Mutational analysis of a nanobody designed against a Mesorhizobium DUF6894 protein

The target was a DUF6894 domain-containing protein from an unclassified Mesorhizobium, possibly a single domain of it, with the sequence: MPKFFFDVSDGGEVYHDARGVILPNEDSAKLRGCEIVTRLVVGTHHPKDESRELLCTIRDMAGRPMMKIRVESGAPVVSEETESPSAEE

The starting binder was a 125-residue nanobody (VHH) with the sequence: QVQLVETGGGLVQAGGSLRLSCAASGRTFVIDTIAWFRQAPGTEREFVALINWRGGTNYADSVKGRFVISRDNDKNMAYLQMNSLKSEDTAIYYCGAANISGDDGLREEGDYDYWGQGTQVTVSS

Backbone model:
């Protein structure tokens, strides 16, 4: 089963995931990332700066970002990443 | 990165109680699994208890019913309440954290990414 890495940022703090989590597929990784950002909103009382952004970046075993999960209006929003966008500007 | 400091160790008589604290600084525990391990002289570091980021707990059979792990995410703390202490509980107790990957099956020393320096617990008979 593939391994995924969940890096978390709150605009000033970075939680680097060096261990990773073995999950069956990308959909499972997406669900976990959504759960992580949701719990960070609630658990950290993220009230310090309304402009600060909670961001979970999911990476594969090659270290490549696969998707990013943000919180917008209290709900997680997923943006998927690809390798090819940087090849053509 | 998480920096961990254990406190609350000491000398206690058999049958007594002791509460260990694990304070994290620099980062929040909210999405980590926190565990206590212990090591007596001449042994490998052994699992004692964990509390995952969802609040689920797991205990070694040798401490079940006597020890209680808890966490306070607002204070960035985890605790180990140790009751009915026995001489066999004498050891250095270590707090460990597994960043983000906190499933209930993290019972091995190698499953944890950050460790404190340890606190001595000595149970006299």
């Amino acid at each position: 089963m593939p391994k995924f890495f969940f890096d978390v940022s709150d605009g000033g703090e970075v939680y680097h995931d060096a261990r990773g989590v073995i999950l069956p597929n990308e959909d499972s990784a997406k669900l976990r990332g959504c759960e992580i950002v949701t719990r960070l909103v609630v658990g950290t009382h993220h009230p310090k700066d309304e402009s600060r952004e909670l961001l979970c970046t999911i990476r594969d075993m090659a270290g490549r970002p696969m998707m990013k999960i943000r919180v917008e209006s209290g709900a997680p929003v997923v943006s998927e990443e690809t390798e090819s966008p940087s090849a053509e500007e | 990165q998480v920096q961990l400091v254990e406190t609350g160790g000491g000398l206690v008589q058999a049958g007594g109680s002791l509460r260990l604290s694990c304070a994290a600084s620099g980062r929040t525990f909210v999405i980590d699994t926190i565990a206590w391990f212990r090591q007596a002289p001449g042994t490998e570091r052994e699992f004692v208890a964990l509390i995952n980021w969802r609040g689920g707990t797991n205990y070694a059979d040798s401490v079940k019913g006597r020890f209680v792990i808890s966490r306070d995410n607002d204070k960035n703390m985890a605790y180990l309440q140790m009751n009915s202490l026995k001489s066999e509980d004498t050891a250095i107790y270590y707090c460990g954290a597994a960043n983000i990957s906190g499933d209930d099956g993290l019972r091995e020393e190698g499953d944890y990414d950050y460790w404190g320096q340890g606190t001595q617990v000595t149970v006299s008979s």

The site examined comprised target residues in strands (F6, V8, S9, D10, E13, V14, Y15), helical segments (R32, E35, I36, R39, L40, G43) and loops (G11, D17, R19, V21, T44, H45). All structures and binding effects were computed rather than measured, and are at best plausible estimates. Each variant was made from, and compared with, the current lead, initially the starting design. Mutations refer to the binder's loops, CDR1 to CDR3, and numbering is sequential along each chain rather than by an antibody scheme.

1. R54E, in CDR2, left predicted binding unchanged. The starting design had no reliable placement on the target, whereas in the variant E54 lay near the target's E35. Neighbouring carboxylates would be expected to repel, so the charge reversal offered no evident advantage and was not kept.

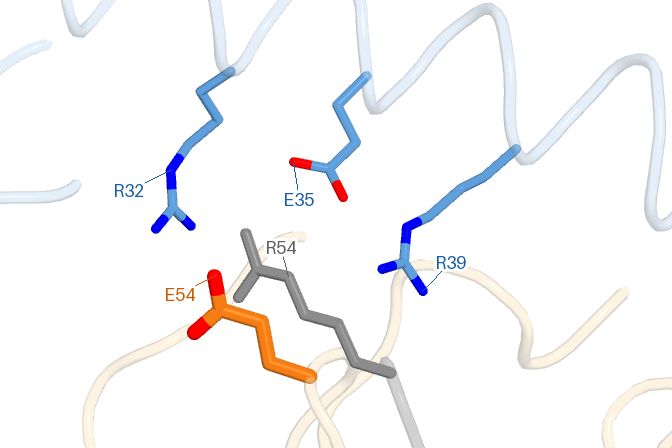
R54E beside target R32, E35 and R39, with the old side chain in gray, the new one in orange and target residues in blue. Dashes in these pictures mark polar contacts in a single prediction; the description keeps to bonds found in a majority of the models.

2. Combining R54D with G105D in CDR3 made no appreciable difference to predicted binding. These mutations removed a positive charge and added two negative ones, but the binder's position remained uncertain, and neither aspartate could be assigned a partner.

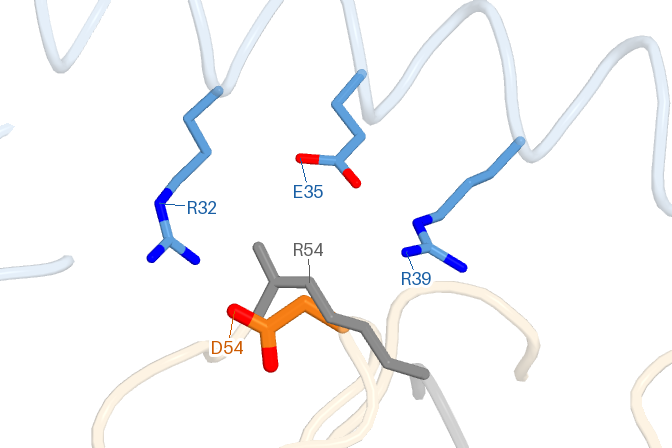
R54D with target R32, E35 and R39.

3. With R54K and the CDR3 mutation N99T, predicted binding was unchanged. Lysine preserved the positive charge, and threonine replaced one small polar side chain with another. No dependable binding geometry emerged from these conservative exchanges.

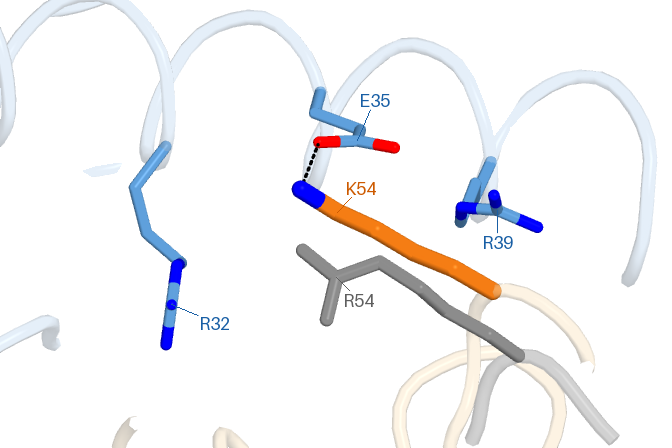
R54K with target R32, E35 and R39.

4. G110N and D113G, both in CDR3, were together predicted to be neutral for binding. The pair removed a flexible glycine at one position and introduced one at another, at the cost of an acidic group. The complex remained too poorly defined for contacts to be interpreted.

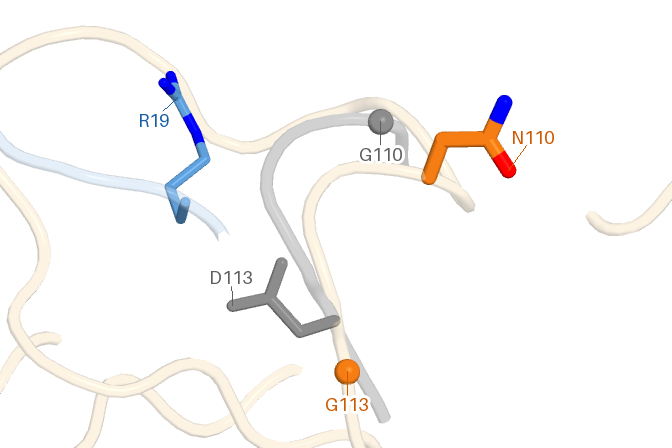
D113G and G110N near target R19.

5. N99L with E109G left predicted binding about where it had been. CDR3 acquired an aliphatic side chain and lost a negative charge, yet the nanobody still found no settled orientation, and the starting design remained the current lead.

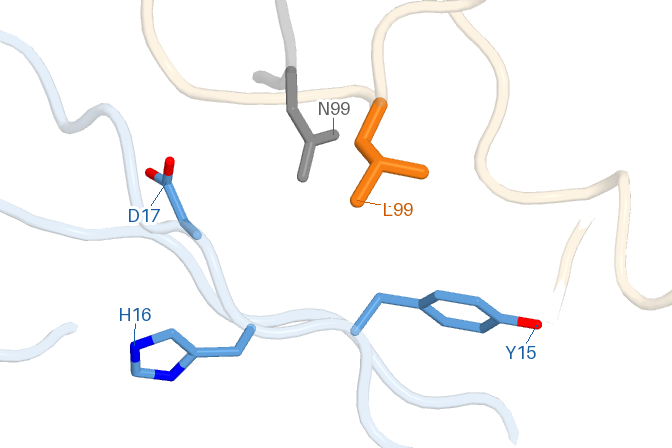
N99L beside target Y15, H16 and D17.

6. V30A in CDR1, with G110W and Y112D in CDR3, was predicted to impair binding. Neither design was placed reliably, so contacts could not explain the decline. Replacing glycine with a bulky indole, or tyrosine with a short acid, may have disturbed the shape of CDR3, but the effects were not separable.

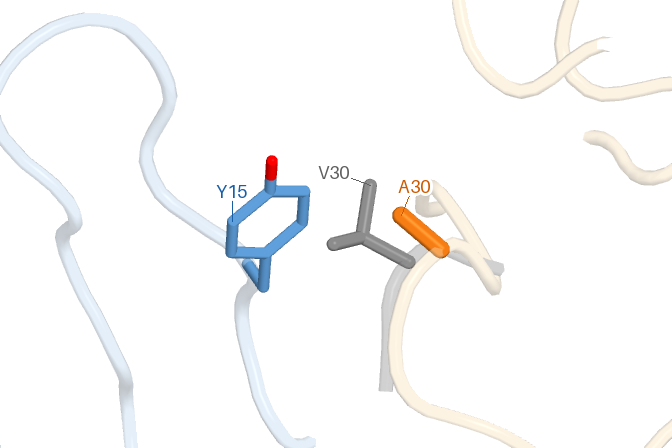
V30A near target Y15, with the previous binder superimposed on the new pose.

7. The CDR1 mutation T28N produced no notable change in predicted binding. Asparagine, like threonine, is small and polar, and exchanging a hydroxyl for an amide left the mode of binding unresolved.

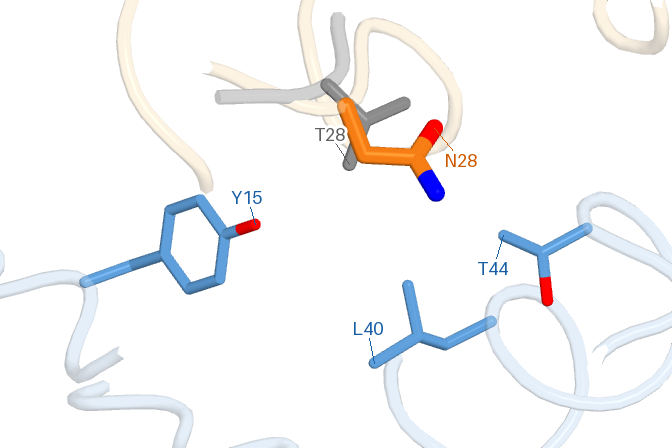
T28N with target Y15, L40 and T44.

8. When T28V, D111E and Y112D were combined, predicted binding was reduced. No trustworthy contacts were available. Y112D was shared with variant 6, which suggested that the tyrosine was useful, perhaps in supporting CDR3, although neither variant isolated it.

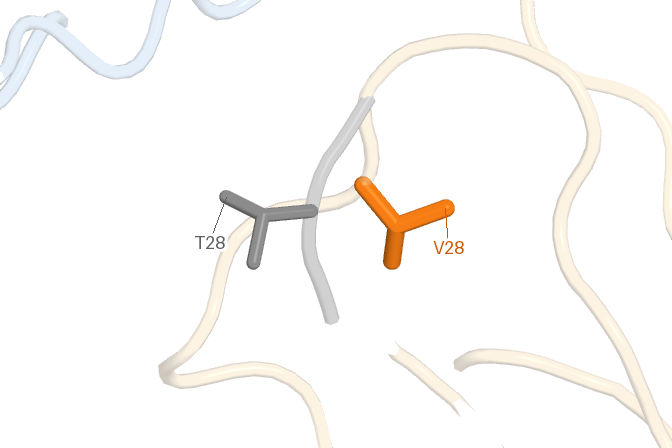
T28V, with the previous binder superimposed on the new pose and no target residue near enough to be drawn.

9. V30A together with N99F improved predicted binding, and this variant became the current lead. The binder now adopted a defined pose, in which F99 lay against target V8, Y15 and D17 while A30 only grazed target R39. An aromatic ring plausibly suited the nonpolar surfaces of V8 and Y15 in a way that threonine and leucine had not, though a contribution from V30A could not be excluded.

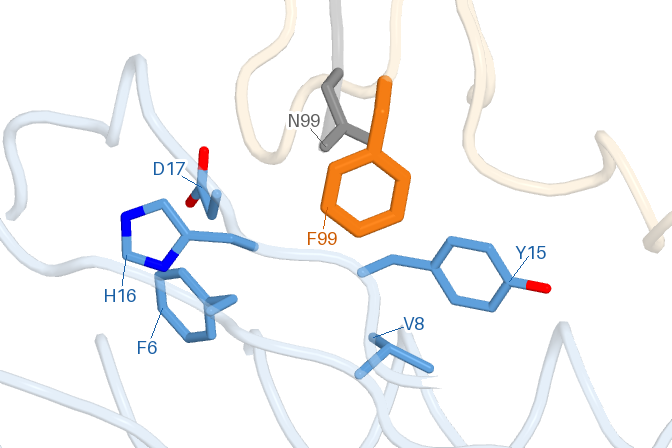
N99F among target F6, V8, Y15, H16 and D17.

10. T28F was predicted to improve binding greatly and was carried forward. Threonine had made only marginal contact with target L40, whereas phenylalanine packed against V8, D10, E13, V14, Y15 and L40, apparently filling the space between strands and helix. The pose also shifted. Binder R27 left target Y15 to form a salt bridge with D10 and rest against E13, and A30 gained a backbone hydrogen bond to target R39. Binder I31 and W53 lost their packing against target I36 and R32, respectively, a cost that the gains seemingly outweighed.

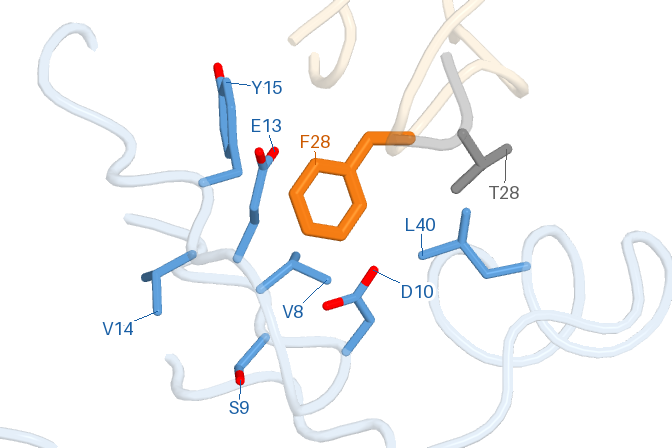
T28F among target V8, S9, D10, E13, V14, Y15 and L40.

11. R27K, G102P and G110D together sharply reduced predicted binding. K27 kept the salt bridge with target D10 but no longer packed against E13. In CDR3, position 102 lost its light contact with target V21 and R32, and position 110 its light contact with R19. Target Y15 also lost packing from binder I100 and a hydrogen bond from D113. A loosening of CDR3 was a likely cause, but no single mutation could be blamed.

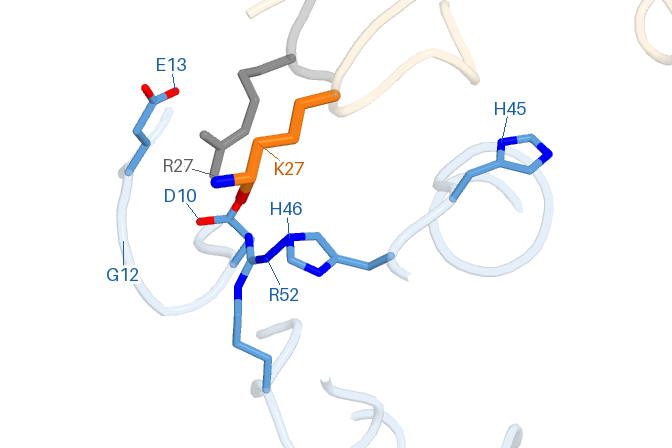
R27K with target D10, G12, E13, H45, H46 and R52.

12. On its own, G102P was predicted to impair binding, and the current lead was retained. Glycine had brushed target V21 and R32, while proline brushed R19 and V21. In this pose, proline may have restricted the backbone without providing substantial packing in return.

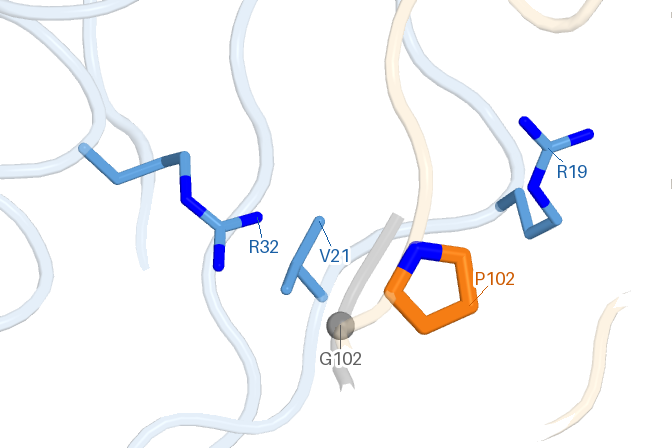
G102P beside target R19, V21 and R32.

13. With R27K, the CDR1 mutation D32S and G102P, predicted binding was improved, and all three passed into the current lead. Binder D32 had formed a salt bridge with target R39 but had also lain near the acidic E35; serine made no persistent contact. In a shifted pose, K27 packed against target D10 and E13, hydrogen-bonding to the backbone of D10 and through its own backbone to E13. P102 now rested on target R32, as did W53, and I31 met target I36 and L40. Binder A30 lost its contacts with R39, and F99 its packing against V8. Since G102P alone had been unfavourable, its effect probably depended on context. Relief of repulsion near E35 may have allowed the rearrangement, although D32S was not isolated.

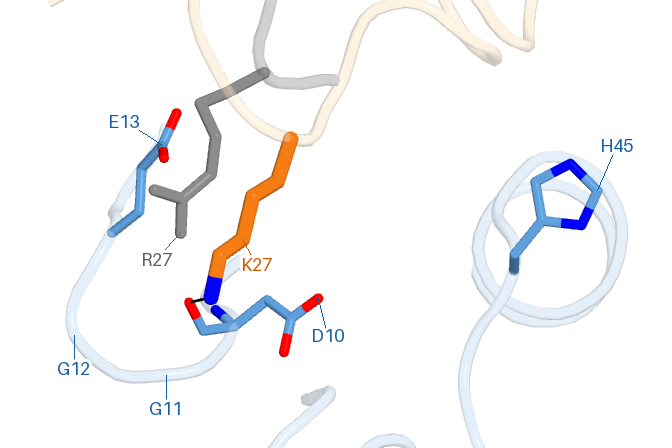
R27K with target D10, G11, G12, E13 and H45.

14. G110D with D113E left predicted binding unchanged and was not adopted. Position 110 kept its backbone hydrogen bond to target R19, an interaction requiring no particular side chain. Position 113 exchanged a salt bridge with R19 for a hydrogen bond and packing with target Y15, while binder D111 took up a salt bridge with R19. These exchanges appeared to balance.

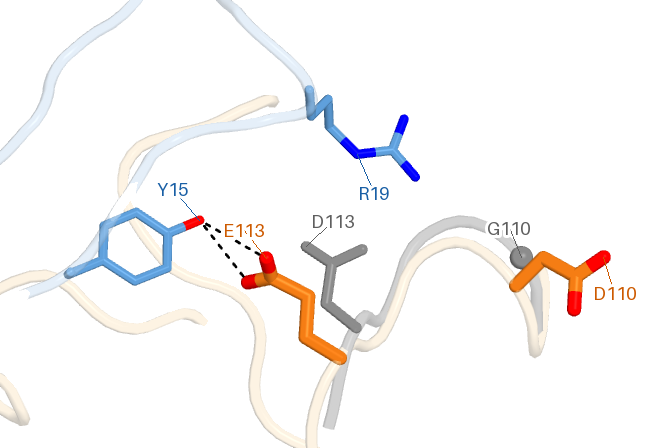
D113E and G110D beside target Y15 and R19.

15. The combination of F28V, S101D and D111E was predicted to impair binding severely. Of the broad target surface covered by F28, valine reached only Y15. In CDR3, position 101 moved its faint contact from target R32 to R19, and E111 gained a backbone hydrogen bond to R19. Binder K27 lost its backbone hydrogen bond to E13, and I100 its packing against Y15. Removal of the ring was the most plausible cause, and new packing by F99 on target V8 and D17 evidently did not compensate.

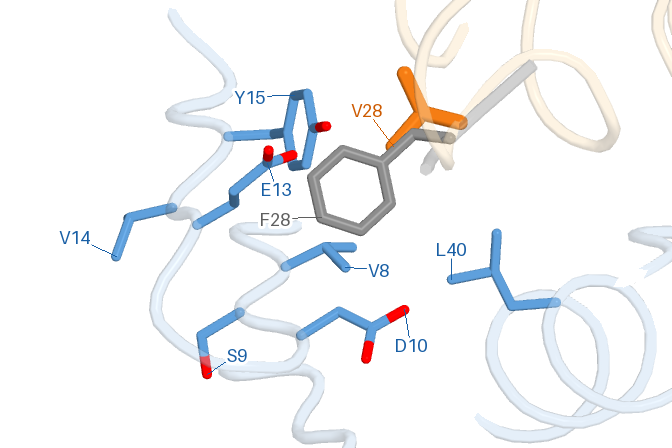
F28V among target V8, S9, D10, E13, V14, Y15 and L40.

16. For F28T with the CDR3 mutation Y114N, predicted binding was greatly reduced. Threonine, like valine, packed only against target Y15, and N114 lost the contact that tyrosine had made with that same residue. Binder K27 also lost its hydrogen bonds to target D10 and E13. Removing two aromatic rings apparently cost more than was recovered by F99 packing on target V8 and D103 forming a salt bridge with target R32.

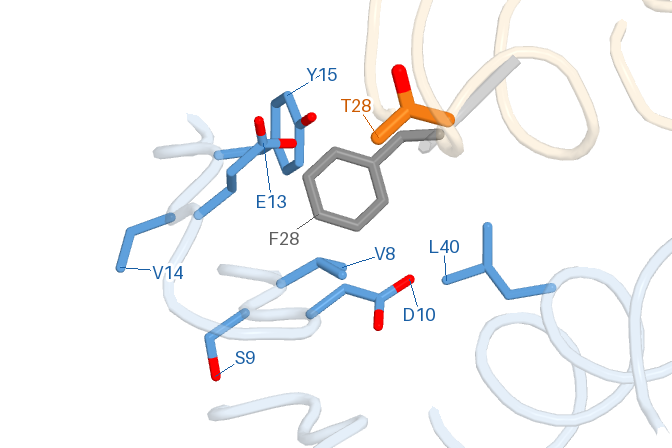
F28T among target V8, S9, D10, E13, V14, Y15 and L40.

17. F28S paired with G110L caused a large fall in predicted binding. Serine scarcely reached target L40, and L110 lost the backbone hydrogen bond to R19, although F99 gained one. Binder K27 gave up its hydrogen bonds to target D10 and E13 and lay against Y15 instead, while A30 regained packing on R39. K27 had lost hydrogen bonding whenever F28 was replaced, suggesting that the ring also helped to position its neighbour.

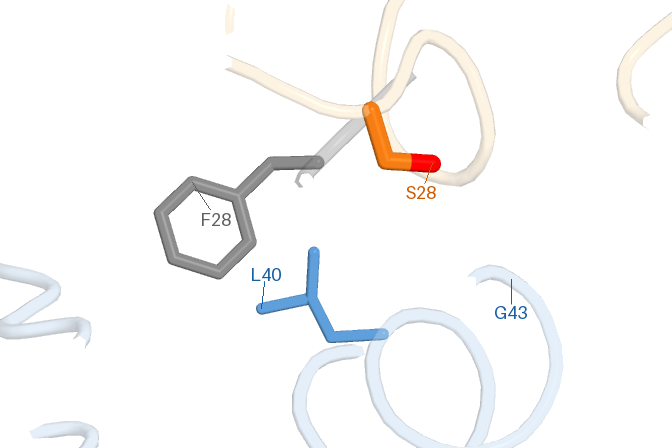
F28S near target L40 and G43, with the previous binder superimposed on the new pose.

18. D113E alone left predicted binding essentially unchanged, and the current lead stood. The longer acid retained the salt bridge with target R19 and added a hydrogen bond and packing with Y15. Elsewhere, F99 replaced G110 in forming a backbone hydrogen bond to R19, while I100 and P102 lost packing against target V21 and R32, respectively. Gains in one part of CDR3 were presumably offset in another.

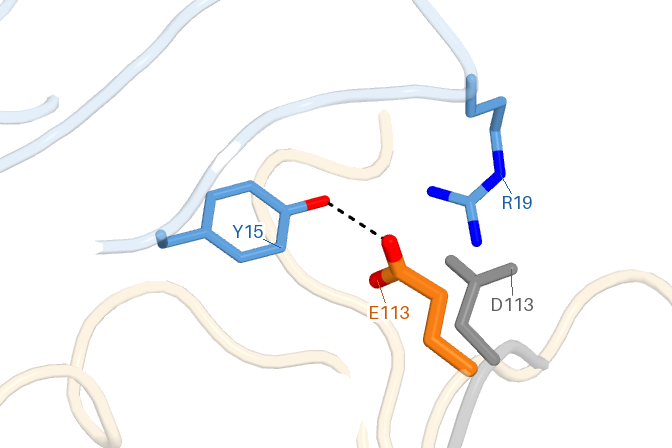
D113E beside target Y15 and R19.

The best design overall was variant 13, carrying R27K, T28F, V30A, D32S, N99F and G102P. Its predicted binding was greatly improved over the start, although its interface was modelled with only moderate confidence. Its sequence was: QVQLVETGGGLVQAGGSLRLSCAASGKFFAISTIAWFRQAPGTEREFVALINWRGGTNYADSVKGRFVISRDNDKNMAYLQMNSLKSEDTAIYYCGAAFISPDDGLREEGDYDYWGQGTQVTVSS

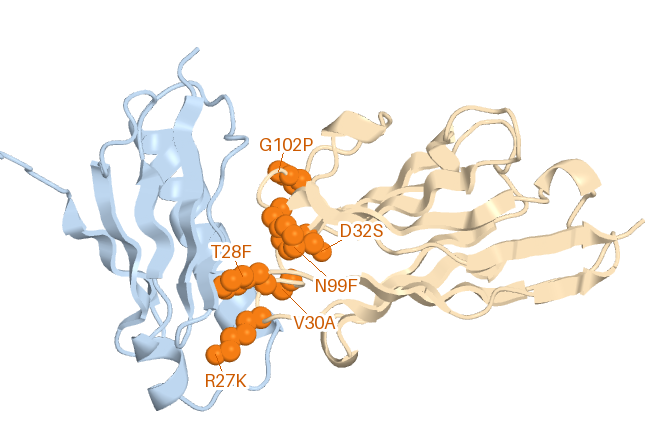
The whole final complex, with the target in pale blue, the binder in pale orange and side chains that differ from the start as orange spheres.

Taken together, the predictions favoured a binder that covered the nonpolar surface around target V8, Y15, I36 and L40. The clearest preference was for a large aromatic side chain at binder position 28, where phenylalanine alone produced a large predicted gain. Beside it, K27 hydrogen-bonded to target D10 and E13, and the aliphatic I31 covered I36 and L40. From CDR3, the aromatic F99 and Y114 and the aliphatic I100 converged on target Y15, with I100 also reaching F6, V21 and I36, though their individual contributions were not established.

At the charged margins, the favoured design met target R19 with the backbone at binder position 110 and an acid at 113, where aspartate and glutamate served about equally. Binder W53 lay along target R32, E35 and R39, while R54 paired with E35 despite the nearby arginines. A small neutral residue at binder position 32 was favoured in combination with K27 and P102. The predictions argued against introducing P102 alone and, on the evidence of combined mutations, against aspartate at position 112 and especially against small side chains at position 28.